# A minibinder on the surface of the flavin reductase RutF

The starting design is a 77-residue minibinder that lays its second and third helices against RutF, an NADH-FMN oxidoreductase of the flavin reductase (DIM6/NTAB) family from Actinomycetes. All structures and effects on binding here come from computation and may be mistaken.

Target sequence, possibly one domain of the protein: MGVDLRVAMRNFATGVCVMSTKVDGPDGPEHDAVTVNSLTSLSLDPPLVSVCLRRDSVFLADLLVSGSWAVSILDIGASDVARAFATKREHRRAALATVSAVPGEHTGALVLDGPSWLECGLRQVVEVGDHTLLIGDVLATGSQDRRPPLVFLHGEYHAVGAGGANRHDREVRTR

Starting binder: MVESRLEEILSKFPEFEFDEREKRAIRMAFEFYANSDDDESLEEAEEYLDRIAFYLENEKGLSKEEFRKKFEELFEN

Structure prediction before any mutation:
Amino acid sequence: MGVDLRVAMRNFATGVCVMSTKVDGPDGPEHDAVTVNSLTSLSLDPPLVSVCLRRDSVFLADLLVSGSWAVSILDIGASDVARAFATKREHRRAALATVSAVPGEHTGALVLDGPSWLECGLRQVVEVGDHTLLIGDVLATGSQDRRPPLVFLHGEYHAVGAGGANRHDREVRTR
Amino acid sequence: MVESRLEEILSKFPEFEFDEREKRAIRMAFEFYANSDDDESLEEAEEYLDRIAFYLENEKGLSKEEFRKKFEELFEN
Repeated sequence: MGVDLRVAMRNFATGVCVMSTKVDGPDGPEHDAVTVNSLTSLSLDPPLVSVCLRRDSVFLADLLVSGSWAVSILDIGASDVARAFATKREHRRAALATVSAVPGEHTGALVLDGPSWLECGLRQVVEVGDHTLLIGDVLATGSQDRRPPLVFLHGEYHAVGAGGANRHDREVRTR
Repeated sequence: MVESRLEEILSKFPEFEFDEREKRAIRMAFEFYANSDDDESLEEAEEYLDRIAFYLENEKGLSKEEFRKKFEELFEN
């Protein structure tokens, strides 16, 4: 009789990205990053995106102070990165110290390795049930090689490759 | 209860204007304290309050010491 939205949504494939922010504090800047699959392109002119975060997210709290973030779109080889940033704050901070990342020119937020990235400024915050929808102005973008994307489907990470993704690459990275 | 604490702290600083993002950030600080139930979650709430106070001083000139003091006075159990 009840509605189980999560069960229904398991059949809806999404890309996977890491959302990151840099917040200034009395002891210097601090970085955090979270895995999200709710990135949506909203407008090309002006260039706008949205992301949804839980309303009680400590990452959201820091983002409200910083006012900016970066998005790193993940490829097939980054499933361990995606898992690492889908954890609690302490584990995310430890993971952030071990990944290859560079500060974005416009936001200072760490950009992780991947086929594409965005830097965003906070434009609007909308409360939507138990989540918060963030609308961002896209300040900068970058893209690199066309790499097979990481996909979230059926509660798991999958590969979708152009011309048949190679499972060997996934096995090597999970080691 | 958190909404009334938000309104009360804003009233202690009438010479400052706060936008919706800033109000939302302050509201979340009260929520983190209200929901803290162990040392770890309380430490996170304290760290977040420090970042808000630092922001308000740098962006608005609001004394971080005065803000923290009023915040802590309003948050008592």

The binder's helix 2 lies along the target's Leu60, Ala61 and Leu64 and reaches its Glu127. Helix 3 crosses the target's Ala61 and Val65, passes a charged patch made of Glu30, Asp62, Arg89 and Arg93, and meets the loop at Gly25 and Pro26. Each mutant carries one or two swaps in the binder and is compared with the running best, at first the starting design.

## The Pro26 loop and the Leu64 backbone

What happens with D50F and F54Q, where the binder's Asp50 rests on the target's Pro26 and its Phe54 covers Asp24, Gly25 and Pro26? The mutant is a poorer predicted binder and is set aside. Phe50 lies against Gly25 and Pro26, but Gln54 finds no lasting partner, and the binder's Glu47 loses its salt bridge to the target's Arg93. Either swap could be responsible.

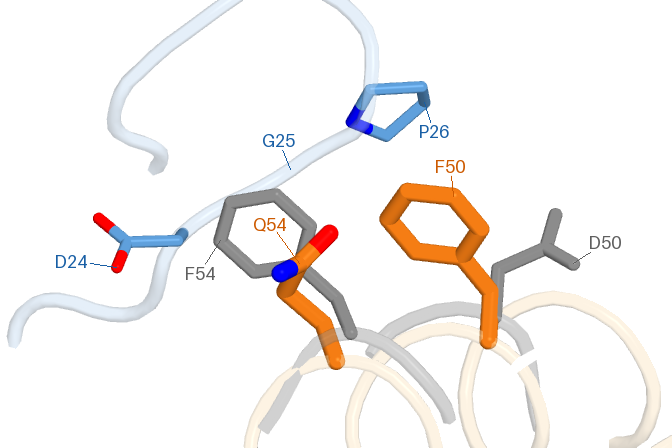
D50F and F54Q beside the target's Asp24, Gly25 and Pro26, with old side chains in gray, new ones in orange and target residues in blue. Throughout, dashed lines are the polar contacts of just the one model drawn; the discussion ignores those that don't recur across predictions.

How does R21M fare, given that the binder's Arg21 hydrogen-bonds to the backbone of the target's Leu64 and Val65 and leans on Leu64 and Leu122? It is predicted to be severely damaging, so arginine stays. Met21 touches Leu122 and Val125 but cannot donate those hydrogen bonds, and helix 3 also loses contacts with the target's Val65 and Pro26. The backbone bonding probably helps hold the whole binder in register.

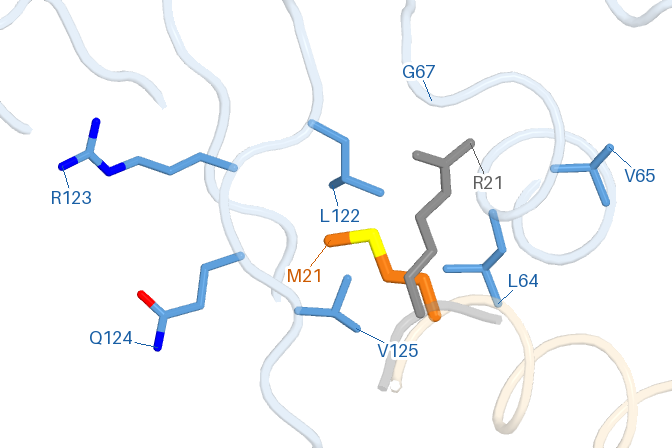
R21M with the target's Leu64, Val65, Leu122 and Val125.

## Helix 3 and the charged patch

The binder's Tyr48 sits on the target's Ala61 and Val65 and hydrogen-bonds to the Ala61 backbone, so what does Y48F do? This mutant outperforms the start in silico and becomes the running best. Phe48 keeps the nonpolar contacts without the hydrogen bond, while the binder's Asp50 slips off the target's Pro26. Perhaps the hydroxyl's bond did not repay the cost of taking it out of water.

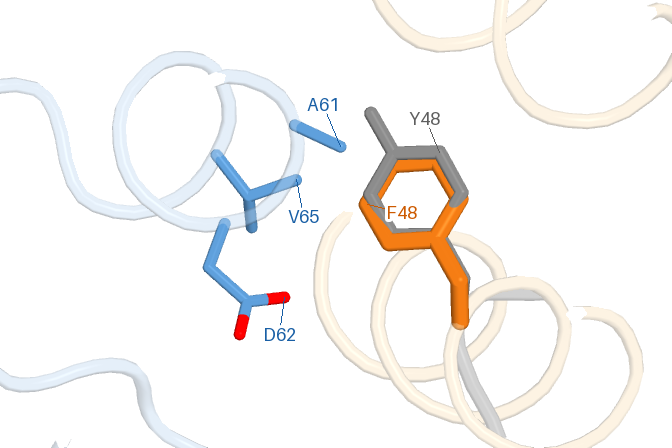
Y48F with the target's Ala61, Asp62 and Val65.

What about E44L with F48R, replacing the binder's salt bridge to the target's Arg89 and its ring on Ala61 and Val65? The pair is predicted to be tolerated, without a gain, and is not kept. Leu44 only grazes Arg89. Arg48 lies on Val58 and Ala61 and pairs with Asp62, though close to the positive Arg89. The binder's Glu47 switches from Arg93 to Arg89, so gains and losses may cancel.

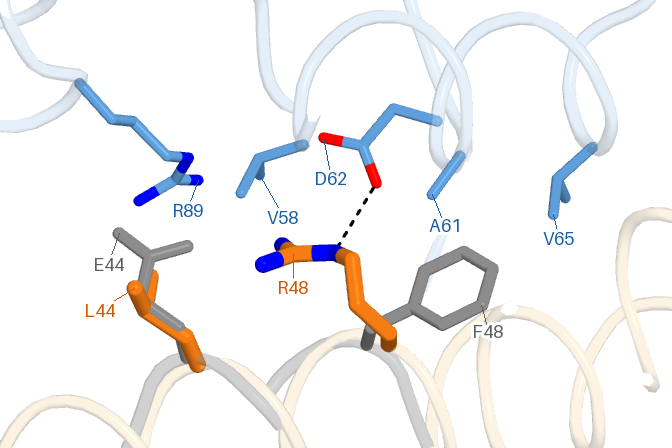
F48R and E44L with the target's Val58, Ala61, Asp62, Val65 and Arg89.

The binder's Glu47 pairs with the target's Arg93, while its Arg51 touches Val23 and pairs with Asp62 near Arg89 and Arg93. Where do E47R and R51K lead? The result is a better predicted binder, and both swaps join Y48F in the running best. Lys51 keeps Val23 and bridges to Glu30 as well as Asp62, still near the target's arginines. Arg47 puts a like charge beside Arg93, which looks unfavorable. Lysine may fit the acidic residues better, but neither swap is tested alone.

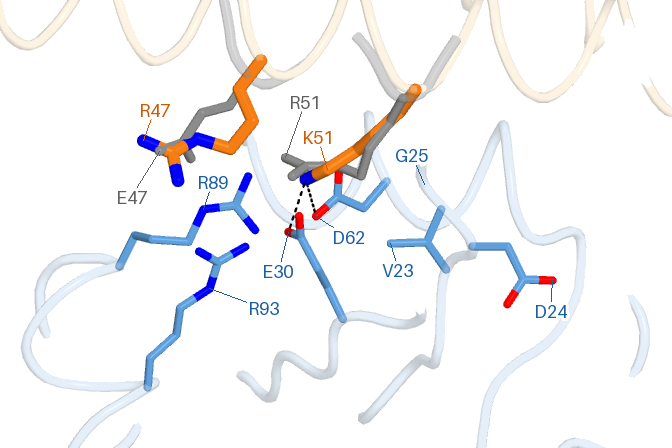
R51K and E47R with the target's Val23, Glu30, Asp62, Arg89 and Arg93.

## Around the central helix and its flanking loops

What follows from M28Q, where the binder's Met28 nestles against the target's Leu60 and Ala61? The swap is predicted to be harmless, but methionine stays for lack of improvement. Gln28 merely brushes Arg55 and Ala61. Losing this nonpolar contact costs little, which suggests that it is not a main support.

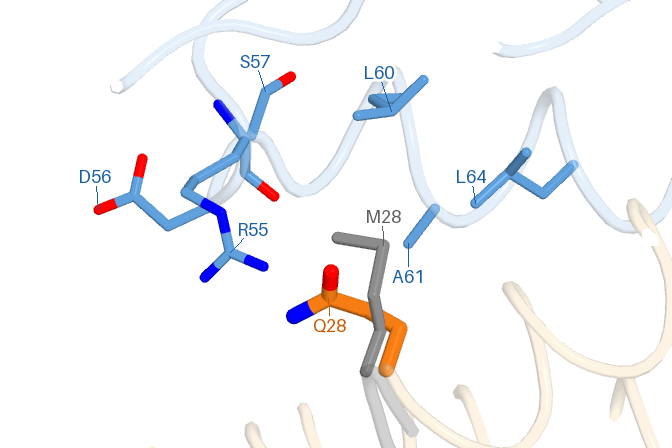
M28Q with the target's Arg55, Leu60, Ala61 and Leu64.

The binder's Glu40 lies near another negative charge, the target's Glu90, so how does E40Q compare? It performs about as well as the running best in silico and is left behind. Neutral Gln40 makes only faint contact with Glu90. The repulsion it removes was probably weak, perhaps screened by water.

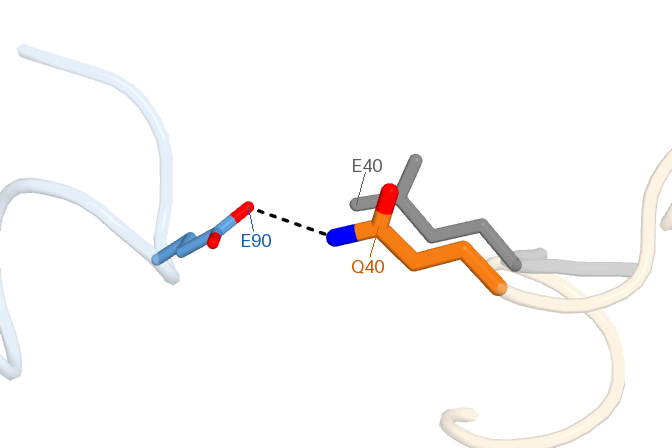
E40Q beside the target's Glu90.

What does F54L do to the binder's ring over the target's Asp24, Gly25 and Pro26? Predicted binding hardly moves, and phenylalanine is retained. Leu54 reaches Asp24 and Gly25 but not Pro26, and the binder's Arg47 gains a salt bridge with the target's Asp27. The loop does not seem to require an aromatic partner.

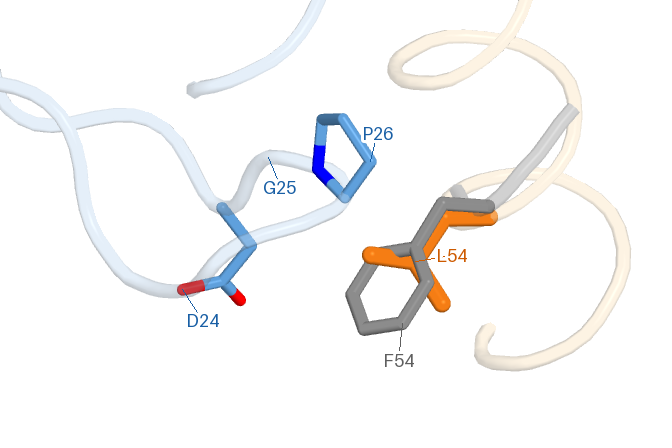
F54L with the target's Asp24, Gly25 and Pro26.

In the running best, the binder's Glu31 forms a salt bridge with the target's Arg55. What comes of E31Q? It is predicted to be tolerated, with no benefit to carry forward. Gln31 has no persistent contact with the target, so the bridge appears to add little, as is common for ion pairs open to water.

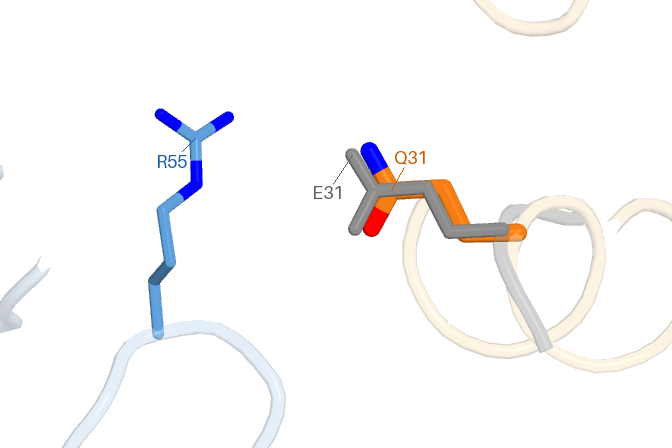
E31Q beside the target's Arg55.

## Along helix 2

How does R24L turn out, now that the binder's Arg24 rests against the target's Leu64 and Glu127? The swap is predicted to be advantageous and enters the running best, alongside Y48F, E47R and R51K. Leu24 touches only Leu64. Arginine had already lost the salt bridge to Glu127 and the hydrogen bond to Thr132 seen at the start, and a compact nonpolar side chain probably suits the neighboring leucine better than an unpaired charge.

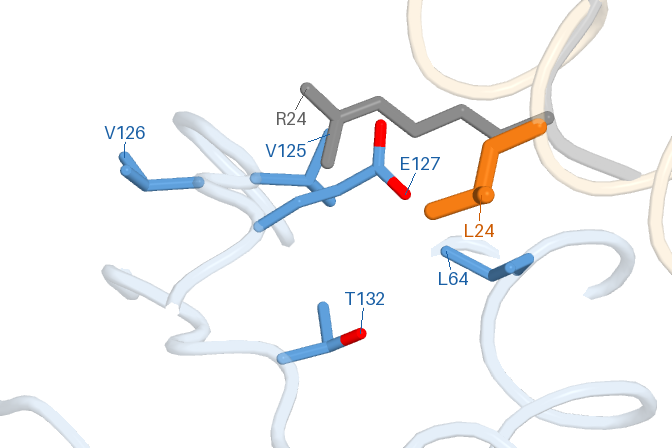
R24L with the target's Leu64, Glu127 and Thr132.

What happens when F32R replaces the binder's ring on the target's Val58 and Ala61? The mutant underperforms in silico and is dropped. Arg32 gives up that packing and instead hydrogen-bonds to the backbone of Asp56 and Ser57. Those bonds apparently do not make up for leaving a nonpolar patch uncovered.

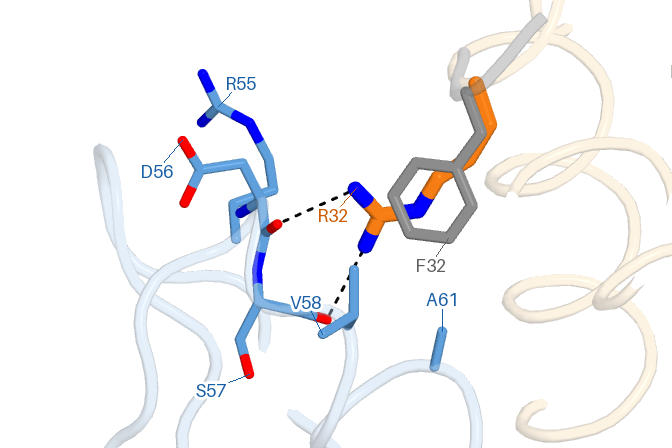
F32R with the target's Asp56, Ser57, Val58 and Ala61.

What of R21Y with R27N, changing both the binder arginine bonded to the backbone of the target's Leu64 and Val65 and the one paired with Glu127? Together they are predicted to be harmful, and both arginines remain. Tyr21 lies along Leu122, Gln124 and Val125 and bonds to the Arg123 backbone, while Asn27 holds no stable contact. Leaving Leu64 echoes R21M, but the lost salt bridge may share the blame.

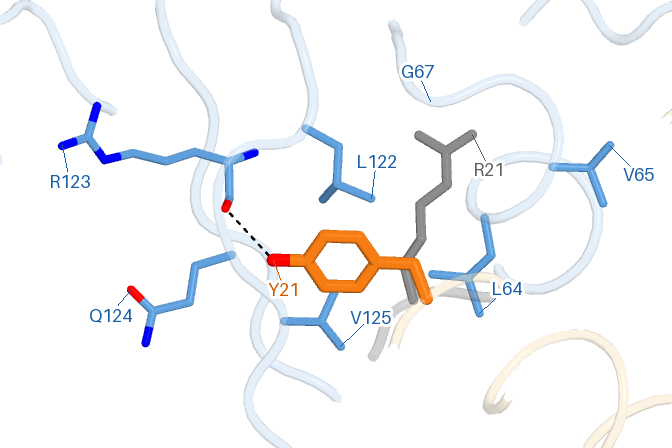
R21Y with the target's Leu64, Val65, Leu122, Arg123, Gln124 and Val125.

How does E31M compare with the binder's Glu31 and its salt bridge to the target's Arg55? The mutant is neither a better nor a poorer predicted binder, and it is not adopted. Met31 settles against Asp56 instead. As with glutamine here, the charge seems dispensable.

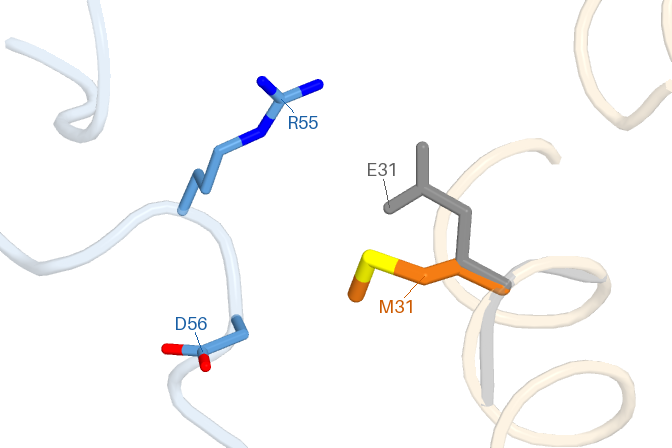
E31M with the target's Arg55 and Asp56.

## The edges of the interface

The binder's Arg21 bonds to the backbone of the target's Leu64 and Val65, whereas its Glu43 has no regular partner. What do R21Q and E43D bring? They are predicted to be harmless, and the running best stands. Gln21 keeps the hydrogen bond to Leu64 and the packing against Leu64 and Leu122. Asp43 stays clear of the target, and the binder's Glu44 gains a contact with the target's Val58. Glutamine's amide may preserve what matters most about the arginine.

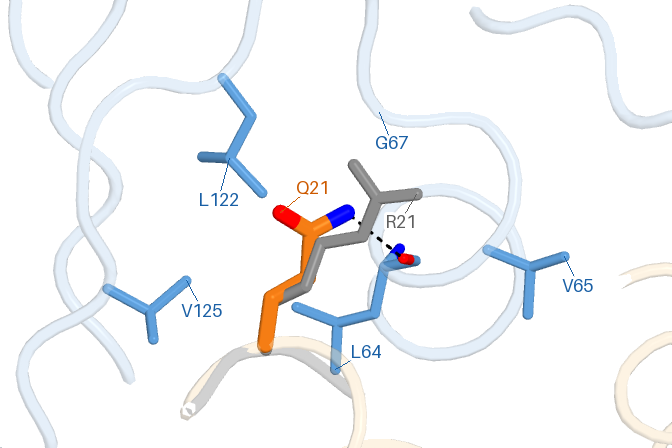
R21Q with the target's Leu64, Val65 and Leu122.

What does F54R make of the binder's contact with the target's Asp24, Gly25 and Pro26? It roughly matches the running best in silico and is not taken up. Arg54 only skims the loop, but the binder's Arg47 now meets Pro26 and its Lys51 meets Gly25. These neighbors may compensate for the missing ring.

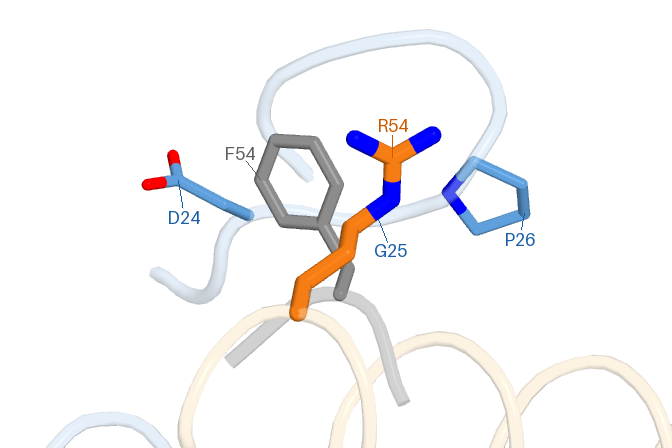
F54R with the target's Asp24, Gly25 and Pro26.

And R21Q alone, in place of the binder arginine bonded to the backbone of the target's Leu64 and Val65? This swap is predicted to be tolerated, though it earns no place in the running best. Gln21 again bonds to Leu64 and touches Leu64 and Leu122. Read alongside methionine and tyrosine, this suggests that staying on Leu64 and bonding to its backbone matters more than a positive charge.

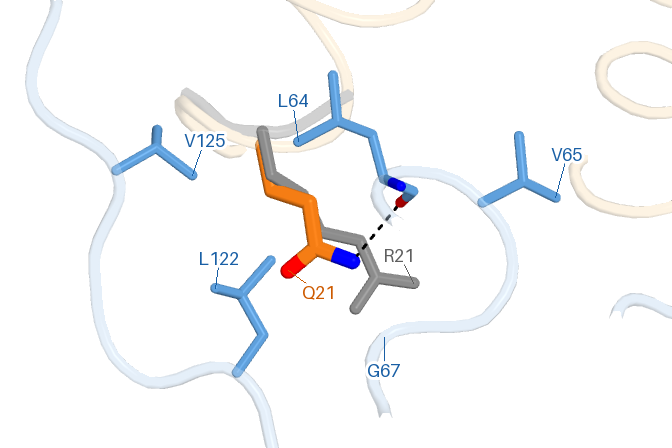
R21Q with the target's Leu64, Val65, Gly67 and Leu122.

What is the effect of E44Q on a design whose Glu44 pairs with the target's Arg89? Predicted binding is essentially unchanged, so glutamate stays. Gln44 rests against the target's Val58 instead. Either the bridge is worth little or the new contact offsets its loss.

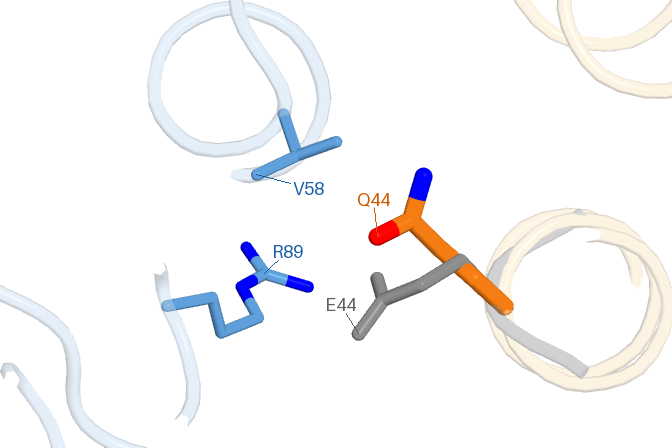
E44Q with the target's Val58 and Arg89.

## The interface as a whole

The overall best design carries R24L, E47R, Y48F and R51K. It is a far better predicted binder than the start, and its interface is modelled with confidence. In this final model, the binder's Arg47 joins Lys51 in pairing with the target's Glu30.

Final binder: MVESRLEEILSKFPEFEFDEREKLAIRMAFEFYANSDDDESLEEAERFLDKIAFYLENEKGLSKEEFRKKFEELFEN

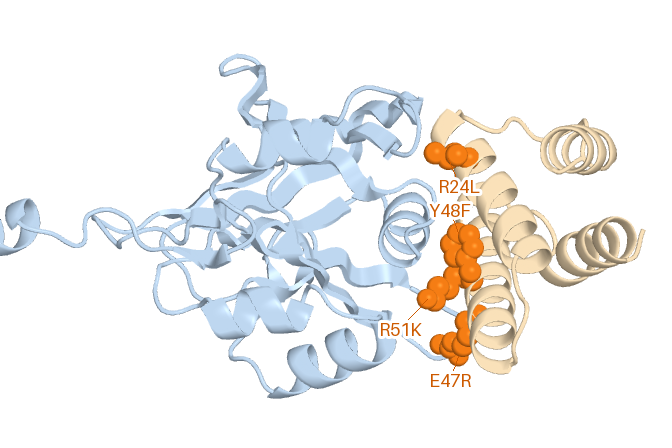
The whole final complex, with the target in pale blue, the binder in pale orange and the side chains that differ from the start as orange spheres.

The predictions favor a binder that covers the target's helix from Val58 to Val65 with nonpolar side chains: leucine at binder position 24 against Leu64, and phenylalanine at 32 and 48 on either side of Ala61. At position 21 they favor a hydrogen-bond donor that reaches the Leu64 backbone, either arginine or glutamine. Lysine at 51 and arginine at 47, judged only as a pair, suit the region around the target's Glu30 and Asp62. The binder's Arg27 is reasonable to keep opposite Glu127, although its own contribution is not isolated.

Binder positions 28, 31, 40, 44 and 54 each accept single swaps with little predicted change, so adjusting them offers no evident gain. The predictions argue against arginine at 32, against combining D50F with F54Q or R21Y with R27N, and most strongly against methionine at 21, which abandons the target's Leu64 backbone.